# Tuning a minibinder for a pyridoxamine 5'-phosphate oxidase family protein

The target is a pyridoxamine 5'-phosphate oxidase family protein.

Target sequence: MPTMTDDQAQEFLAAPRIGVLSIARVDLEQRTAPLSIPIWYEYAPGGDLSIVTPVDSFKATVLRAAGRATLLVEESVPRIRYVSVECELADELPPDPAHTRAMASRYLPQDQIEQFLANVPIEGRFVLRPVRWRSADLG

Starting binder sequence: SEEAEKLAAKIAKLVEEIEKLGKEGGNSEKTENAIFAIATQNLDPEDDDPVKGLKIVIKFLEGMKKNLEKKLKQ

A model of the two together, with the target as the first chain:
């Protein structure tokens, strides 16, 4: 299987991409699929991932209960590539406007950041520690 | 509900207008990313009261529209 090197996978993840976060739903009485949702994330090579989401959101509730999540990021143009990272929930930090601004700066034009920040609900920060990497570069 | 349906229709119209403005301003990818993030973070299908989330998204999209219009007129 054509995999990326560790450096390649980390640099792929470091670019601002829309990820899919998948979280097991811990319910002993139901056979339910994981919650899978698109999300912005922040990552620098060698470090942890972070996401922000409203503290009262369903995704935050499911993430706290599971304590683990997988982030998948993929690209189909110009190349077919993906990185999938299994993570442990390492920390939940209080809202931090500087971090929320940094997240918005990865994904939004500069002139829309202030409007976004003025209207986003209060967002908690969730630190996700990578524990297993999978990747492919299928050209 | 009827209110939720009306708000969803308003969002669809706003998204269409914003996407057009983004293309005119050369910001299509970043505009699409912004719409996607706002929708995914505020429209939760597990939410018992979807009207509140829909109103939050509308407020964000109206602000985005104003910013894009202002940029095009500079």
């Amino acid at each position: 299987m054509p995999t990326m090197t560790d450096d390649q996978a980390q640099e792929f993840l470091a670019a601002p991409r829309i990820g899919v976060l998948s979280i097991a739903r811990v319910d002993l009485e139901q056979r339910t699929a994981p919650l899978s949702i698109p999300i912005w994330y922040e990552y620098a090579p060698g470090g942890d991932l972070s996401i922000v989401t409203p503290v009262d959101s369903f995704k935050a509730t499911v993430l706290r209960a599971a304590g683990r999540a997988t982030l998948l990021v993929e690209e189909s143009v110009p190349r077919i590539r993906y990185v999938s990272v299994e993570c442990e929930l390492a920390d939940e930090l209080p809202p931090d406007p500087a971090h929320t601004r940094a997240m918005a700066s990865r994904y939004l034009p500069q002139d829309q950041i202030e409007q976004f920040l003025a209207n986003v609900p209060i967002e908690g920060r969730f630190v996700l520690r990578p524990v297993r990497w999978r990747s492919a570069d299928l050209g | 509900s009827e209110e939720a349906e009306k708000l969803a229709a308003k969002i669809a119209k706003l998204v269409e207008e914003i996407e057009k403005l983004g293309k005119e301003g050369g910001n299509s990818e970043k505009t699409e990313n912004a719409i996607f993030a706002i929708a995914t973070q505020n429209l939760d299908p597990e939410d018992d009261d979807p009207v509140k989330g829909l109103k939050i998204v509308i407020k964000f999209l109206e602000g985005m529209k104003k910013n894009l219009e202002k940029k095009l007129k500079q």

Every structure and binding effect described here is a computer prediction, not a measurement.

1. Problem: What do F36Y and N42F do together? Binder F36 rests on target I18 and P38, while N42 only grazes target P121. Solution: The pair is predicted to boost binding, and this mutant becomes the parent sequence. Y36 keeps only the I18 contact, but F42 settles against target F116, V120 and P121. Covering that hydrophobic patch with a ring is a plausible gain, though neither mutation is tested alone.

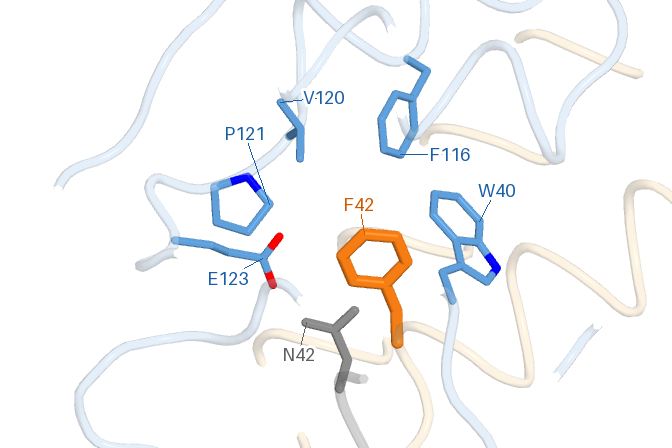
N42F, with the old side chain in gray, the new one in orange, and target residues including F116, V120 and P121 in blue. Dashes in these pictures mark polar contacts in a single prediction; some don't hold up in repeat predictions, and the text doesn't count them.

2. Problem: How does the binder respond to A37K with D47N? Its A37 lies against target W40 and Y107 and makes a backbone hydrogen bond to W40; D47 brushes target S57 and F58. Solution: The mutant ranks lower. K37 keeps the old contacts and adds a hydrogen bond to the Y107 backbone, while N47 has no lasting partner and binder F42 leaves target P121. A long, charged side chain may sit poorly among aromatic rings, but either mutation could be responsible.

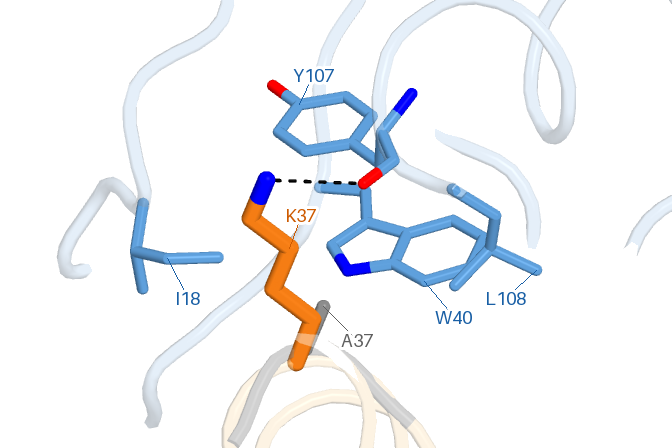
A37K beside target I18, W40, Y107 and L108.

3. Problem: What happens with D47L and I56Q? Binder D47 makes glancing contact with target S57 and F58, and I56 leans on target P121. Solution: This mutant is far inferior by the score. It cannot be placed on the target with confidence, so there are no new contacts to interpret. Losing the hydrophobic contact at 56 could matter, as could losing the charge at 47.

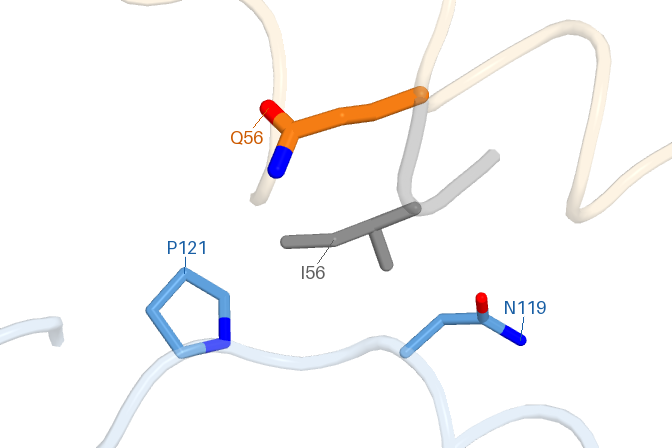
I56Q near target N119 and P121.

4. Problem: What is the effect of Q41K? Binder Q41 lies against target W40 and hydrogen-bonds to the backbone of W40 and V52. Solution: Predicted binding is about the same, and the parent sequence stays. K41 gives up those hydrogen bonds, but touches W40 and F116 and forms a salt bridge with target E123. One set of polar interactions seems to substitute for another.

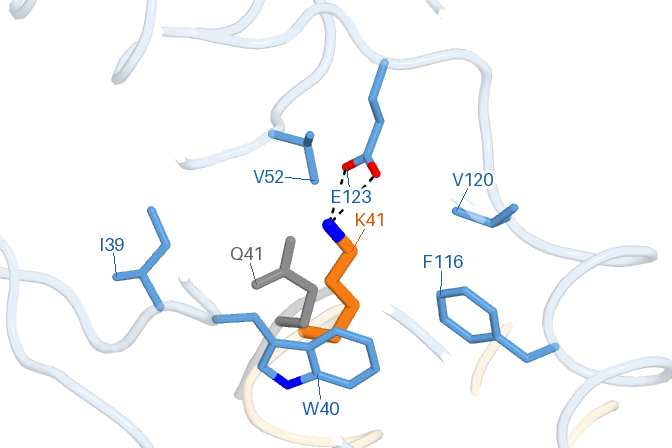
Q41K among target W40, V52, F116 and E123.

5. Problem: How does D44Q fare? In the binder's loop, D44 forms a salt bridge with target K59. Solution: The modelled interaction gets stronger, and D44Q joins the parent sequence. Q44 rests against that lysine and hydrogen-bonds to the backbone of target P38, while binder E46 takes up the salt bridge. The longer, neutral side chain probably helps by reaching the backbone while a neighbor supplies the charge.

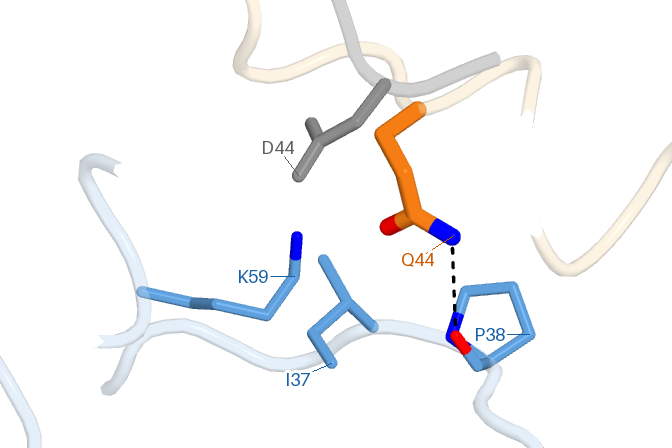
D44Q with target I37, P38 and K59.

6. Problem: What comes of combining E46V and F60Q? Binder E46 touches target F58 and pairs with target K59; F60 sits against target L108, Q112 and F116. Solution: The ranking hardly moves, and neither mutation is kept. V46 has no stable contact, and binder Q44 loses its bond to target P38. Meanwhile, Q60 lies against target F116 and N119 and hydrogen-bonds to their backbone. Gains at 60 may offset losses in the loop, but the effects cannot be separated.

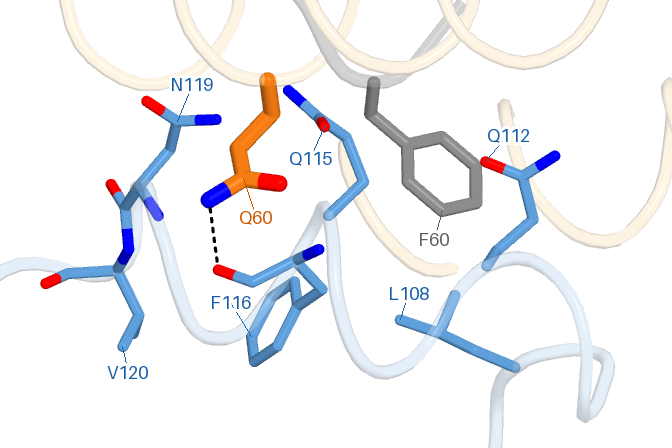
F60Q facing target L108, Q112, F116 and N119.

7. Problem: Does M64F change anything? Binder M64, in the third helix, touches target Q112. Solution: The mutant is level with the parent sequence by the score and is not adopted. F64 meets the same glutamine and nothing more, which suggests that the ring finds no additional surface to cover.

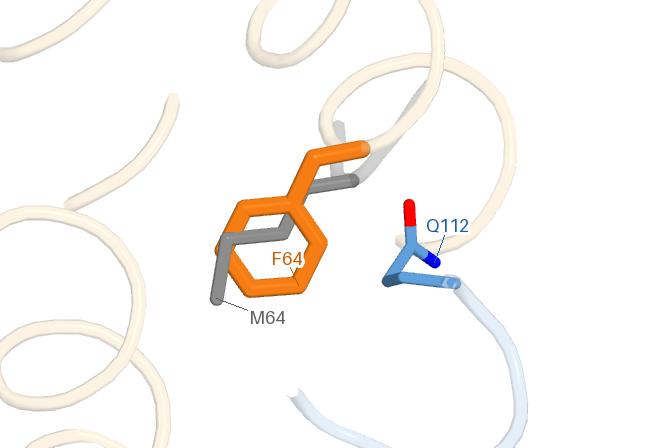
M64F next to target Q112.

8. Problem: What about Q41A? The binder's glutamine contacts target W40 and hydrogen-bonds to the backbone there and at V52. Solution: This mutation is predicted to diminish binding. A41 still touches W40, and binder T40 picks up contacts with target I39 and W40, but a methyl group cannot make hydrogen bonds. Unlike lysine, alanine offers no polar interaction in exchange, which likely explains the difference.

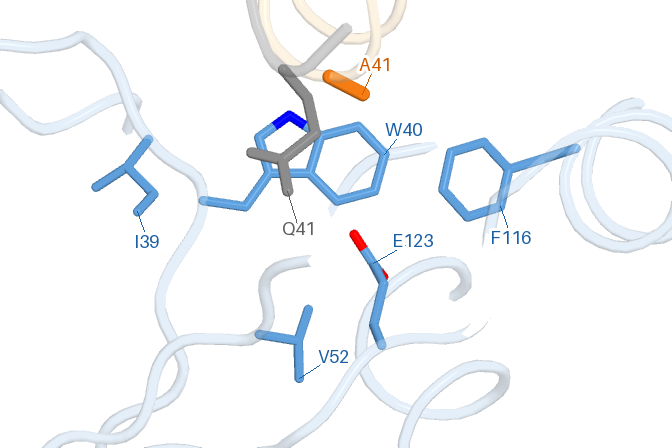
Q41A with target I39, W40 and V52.

9. Problem: Does the charge reversal E24K matter? Binder E24 is in the first helix and has no persistent contact with the target. Solution: The modelled interaction is essentially unchanged, so the parent sequence stands. K24 finds no partner either, as might be expected for a position away from the interface.

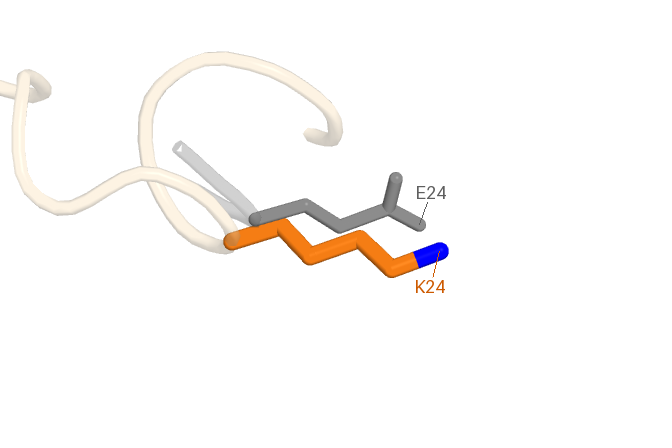
E24K, with no target residue close enough to be drawn.

10. Problem: How does F60V compare with the parent sequence? The binder's phenylalanine spans target L108, Q112 and F116. Solution: The mutant is superior by the score and becomes the new parent sequence. V60 touches only F116. Elsewhere, binder K71 gains packing against target D111, while binder I38 leaves F116 and binder K59 loses a backbone hydrogen bond to target Q115. The contacts do not readily explain the gain; perhaps an aliphatic side chain fits here more easily than a rigid ring.

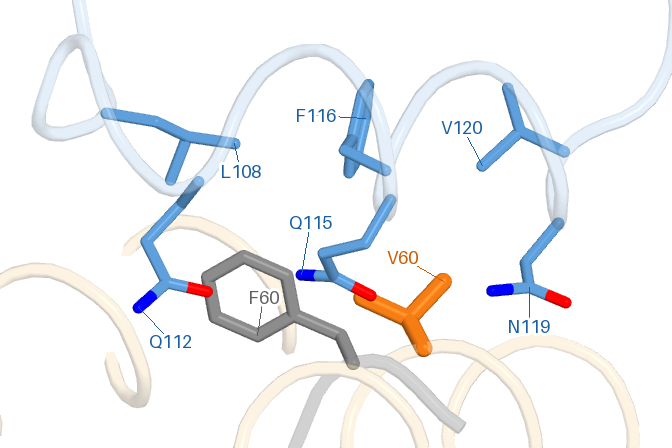
F60V opposite target L108, Q112 and F116.

11. Problem: What does A37V do? Binder A37 nestles against target W40 and shares a backbone hydrogen bond with it. Solution: The modelled interaction gets weaker. V37 touches target I18 and W40, but the backbone bond disappears. So do the hydrogen bonds from binder Q41 to target W40 and from binder Q44 to target P38. The branched side chain appears to nudge the helix out of position.

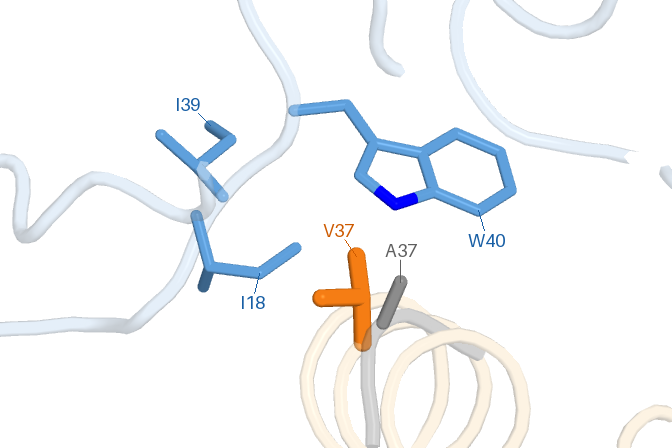
A37V near target I18, I39 and W40, with the old binder laid onto the new pose.

12. Problem: What follows from I56E? Binder I56 rests on the ring of target P121. Solution: The mutant ranks below the parent sequence. E56 makes no consistent contact with the target. A carboxylate favors water over a nonpolar proline ring, so a useful hydrophobic contact is probably lost with nothing in return. This also fits the earlier result for the pair containing I56Q.

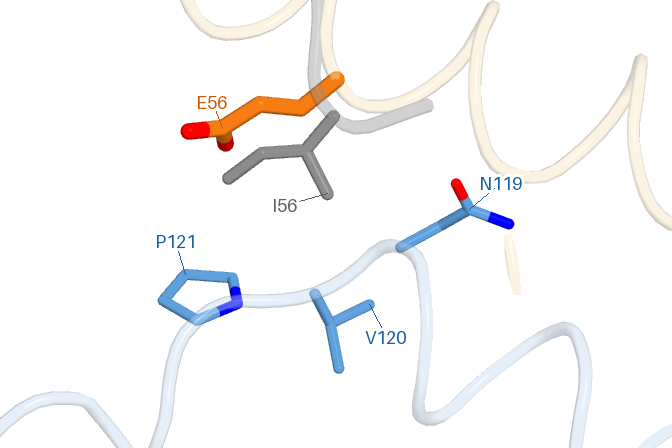
I56E beside target N119, V120 and P121.

13. Problem: How do K30A and M64L perform as a pair? Binder K30 lies against target P109, and M64 against target Q112. Solution: Together they are predicted to diminish binding. A30 no longer reaches the target, L64 keeps the Q112 contact, and binder K71 stops packing against target D111. Since position 64 tolerates phenylalanine, the shortened residue at 30 is a reasonable suspect, though the leucine is not ruled out.

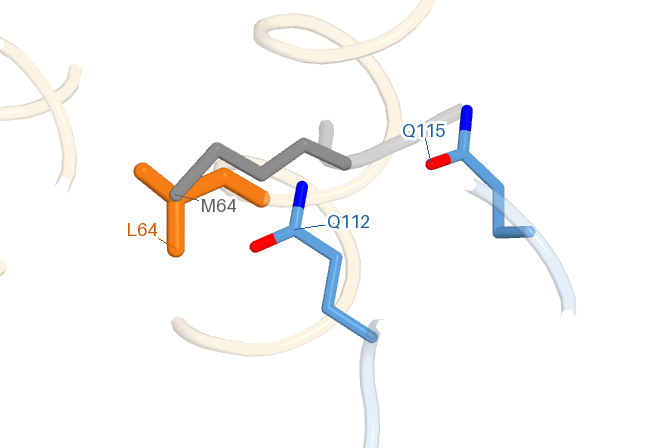
M64L by target Q112 and Q115.

14. Problem: Where does Q41E rank? Binder Q41 contacts target W40, and its amide hydrogen-bonds to the backbone of W40 and V52. Solution: The mutant is inferior by the score. E41 forms a salt bridge with target K59, but loses both the packing and the hydrogen bonds, and it sits close to the negative charge of target E123. Repulsion is a likely part of the cost, given that lysine pairs with E123 and is tolerated.

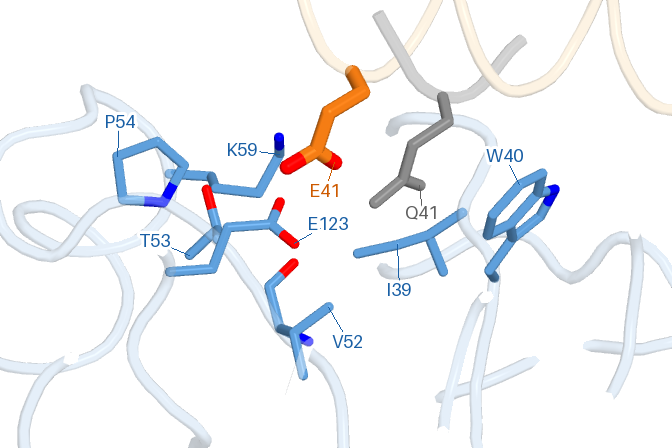
Q41E among target W40, V52, K59 and E123.

15. Problem: What is the result of A37W? The binder's alanine sits against target W40, with a backbone hydrogen bond to the same residue. Solution: The modelled interaction gets much weaker. W37 keeps that bond and spreads over target R17, I18, W40 and Y107, while binder E46 loses its salt bridge to target K59. The wider contact does not account for the drop. With valine and the lysine-containing pair also ranking lower, this site probably has little room for anything beyond alanine.

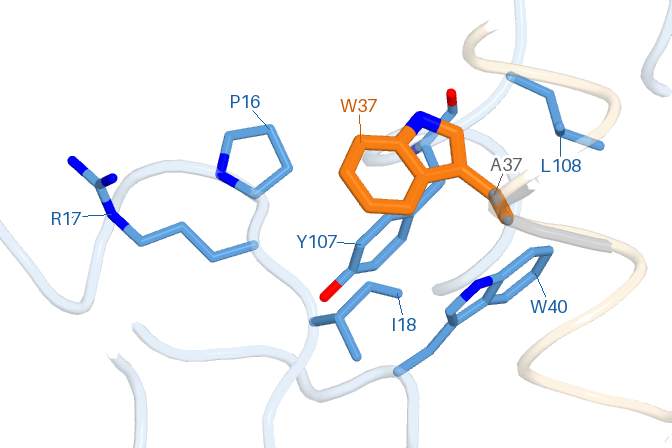
A37W surrounded by target R17, I18, W40 and Y107.

16. Problem: How does V60L affect the design? Binder V60 touches only target F116. Solution: The mutant ranks higher and is kept. L60 extends across target F116, N119 and V120. In addition, binder F42 gains contact with target W40, binder N67 meets target Q115, and binder K52 forms a salt bridge with target D56. Leucine seems to offer more reach than valine without the bulky ring of phenylalanine.

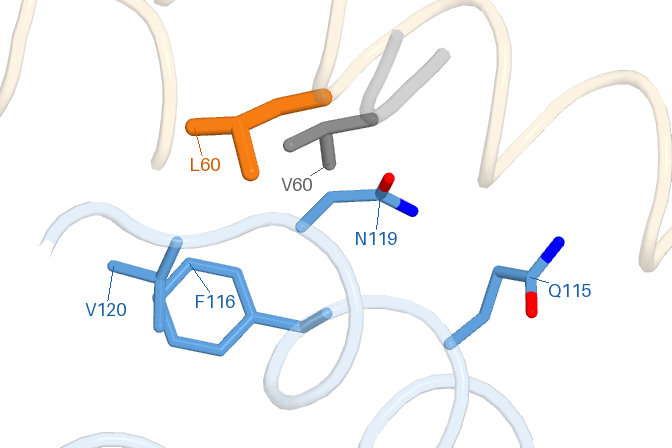
V60L against target F116, N119 and V120.

This last mutant is the best design overall. It differs from the start by F36Y, N42F, D44Q and F60L, ranks far above it, and has a confidently predicted interface.

Final binder sequence: SEEAEKLAAKIAKLVEEIEKLGKEGGNSEKTENAIYAIATQFLQPEDDDPVKGLKIVIKLLEGMKKNLEKKLKQ

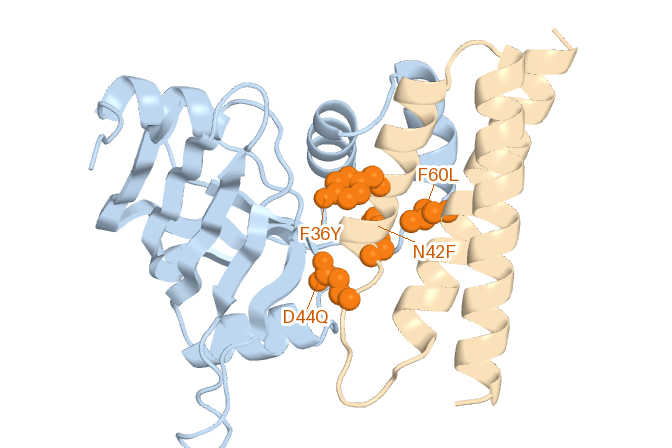
The final complex, with the target in pale blue, the binder in pale orange and the side chains that differ from the start as orange spheres.

So what does this target want from a binder? The predictions favor hydrophobic cover for target F116, V120 and P121, supplied by binder F42, I56 and L60. At 60, leucine ranks above valine, and valine above phenylalanine. F42 enters together with Y36, which rests on target I18, so their separate contributions are unknown.

Around target W40, the predictions favor a close fit: a small alanine at binder position 37, and a hydrogen-bond donor at 41, either glutamine for the target's backbone or lysine for its E123. In the binder's loop, glutamine is preferred to aspartate at 44, next to target K59. Salt bridges from binder D47, K52 and K71 to target R25, D56 and D111, respectively, round out the final model, although none is tested in isolation.

The choices to avoid, by these predictions, are larger side chains at binder position 37, alanine or glutamate at 41, and glutamate at 56. The pairs D47L with I56Q and K30A with M64L are also disfavored. More contact is not enough by itself: the predictions favor side chains that match both the space and the chemistry in front of them.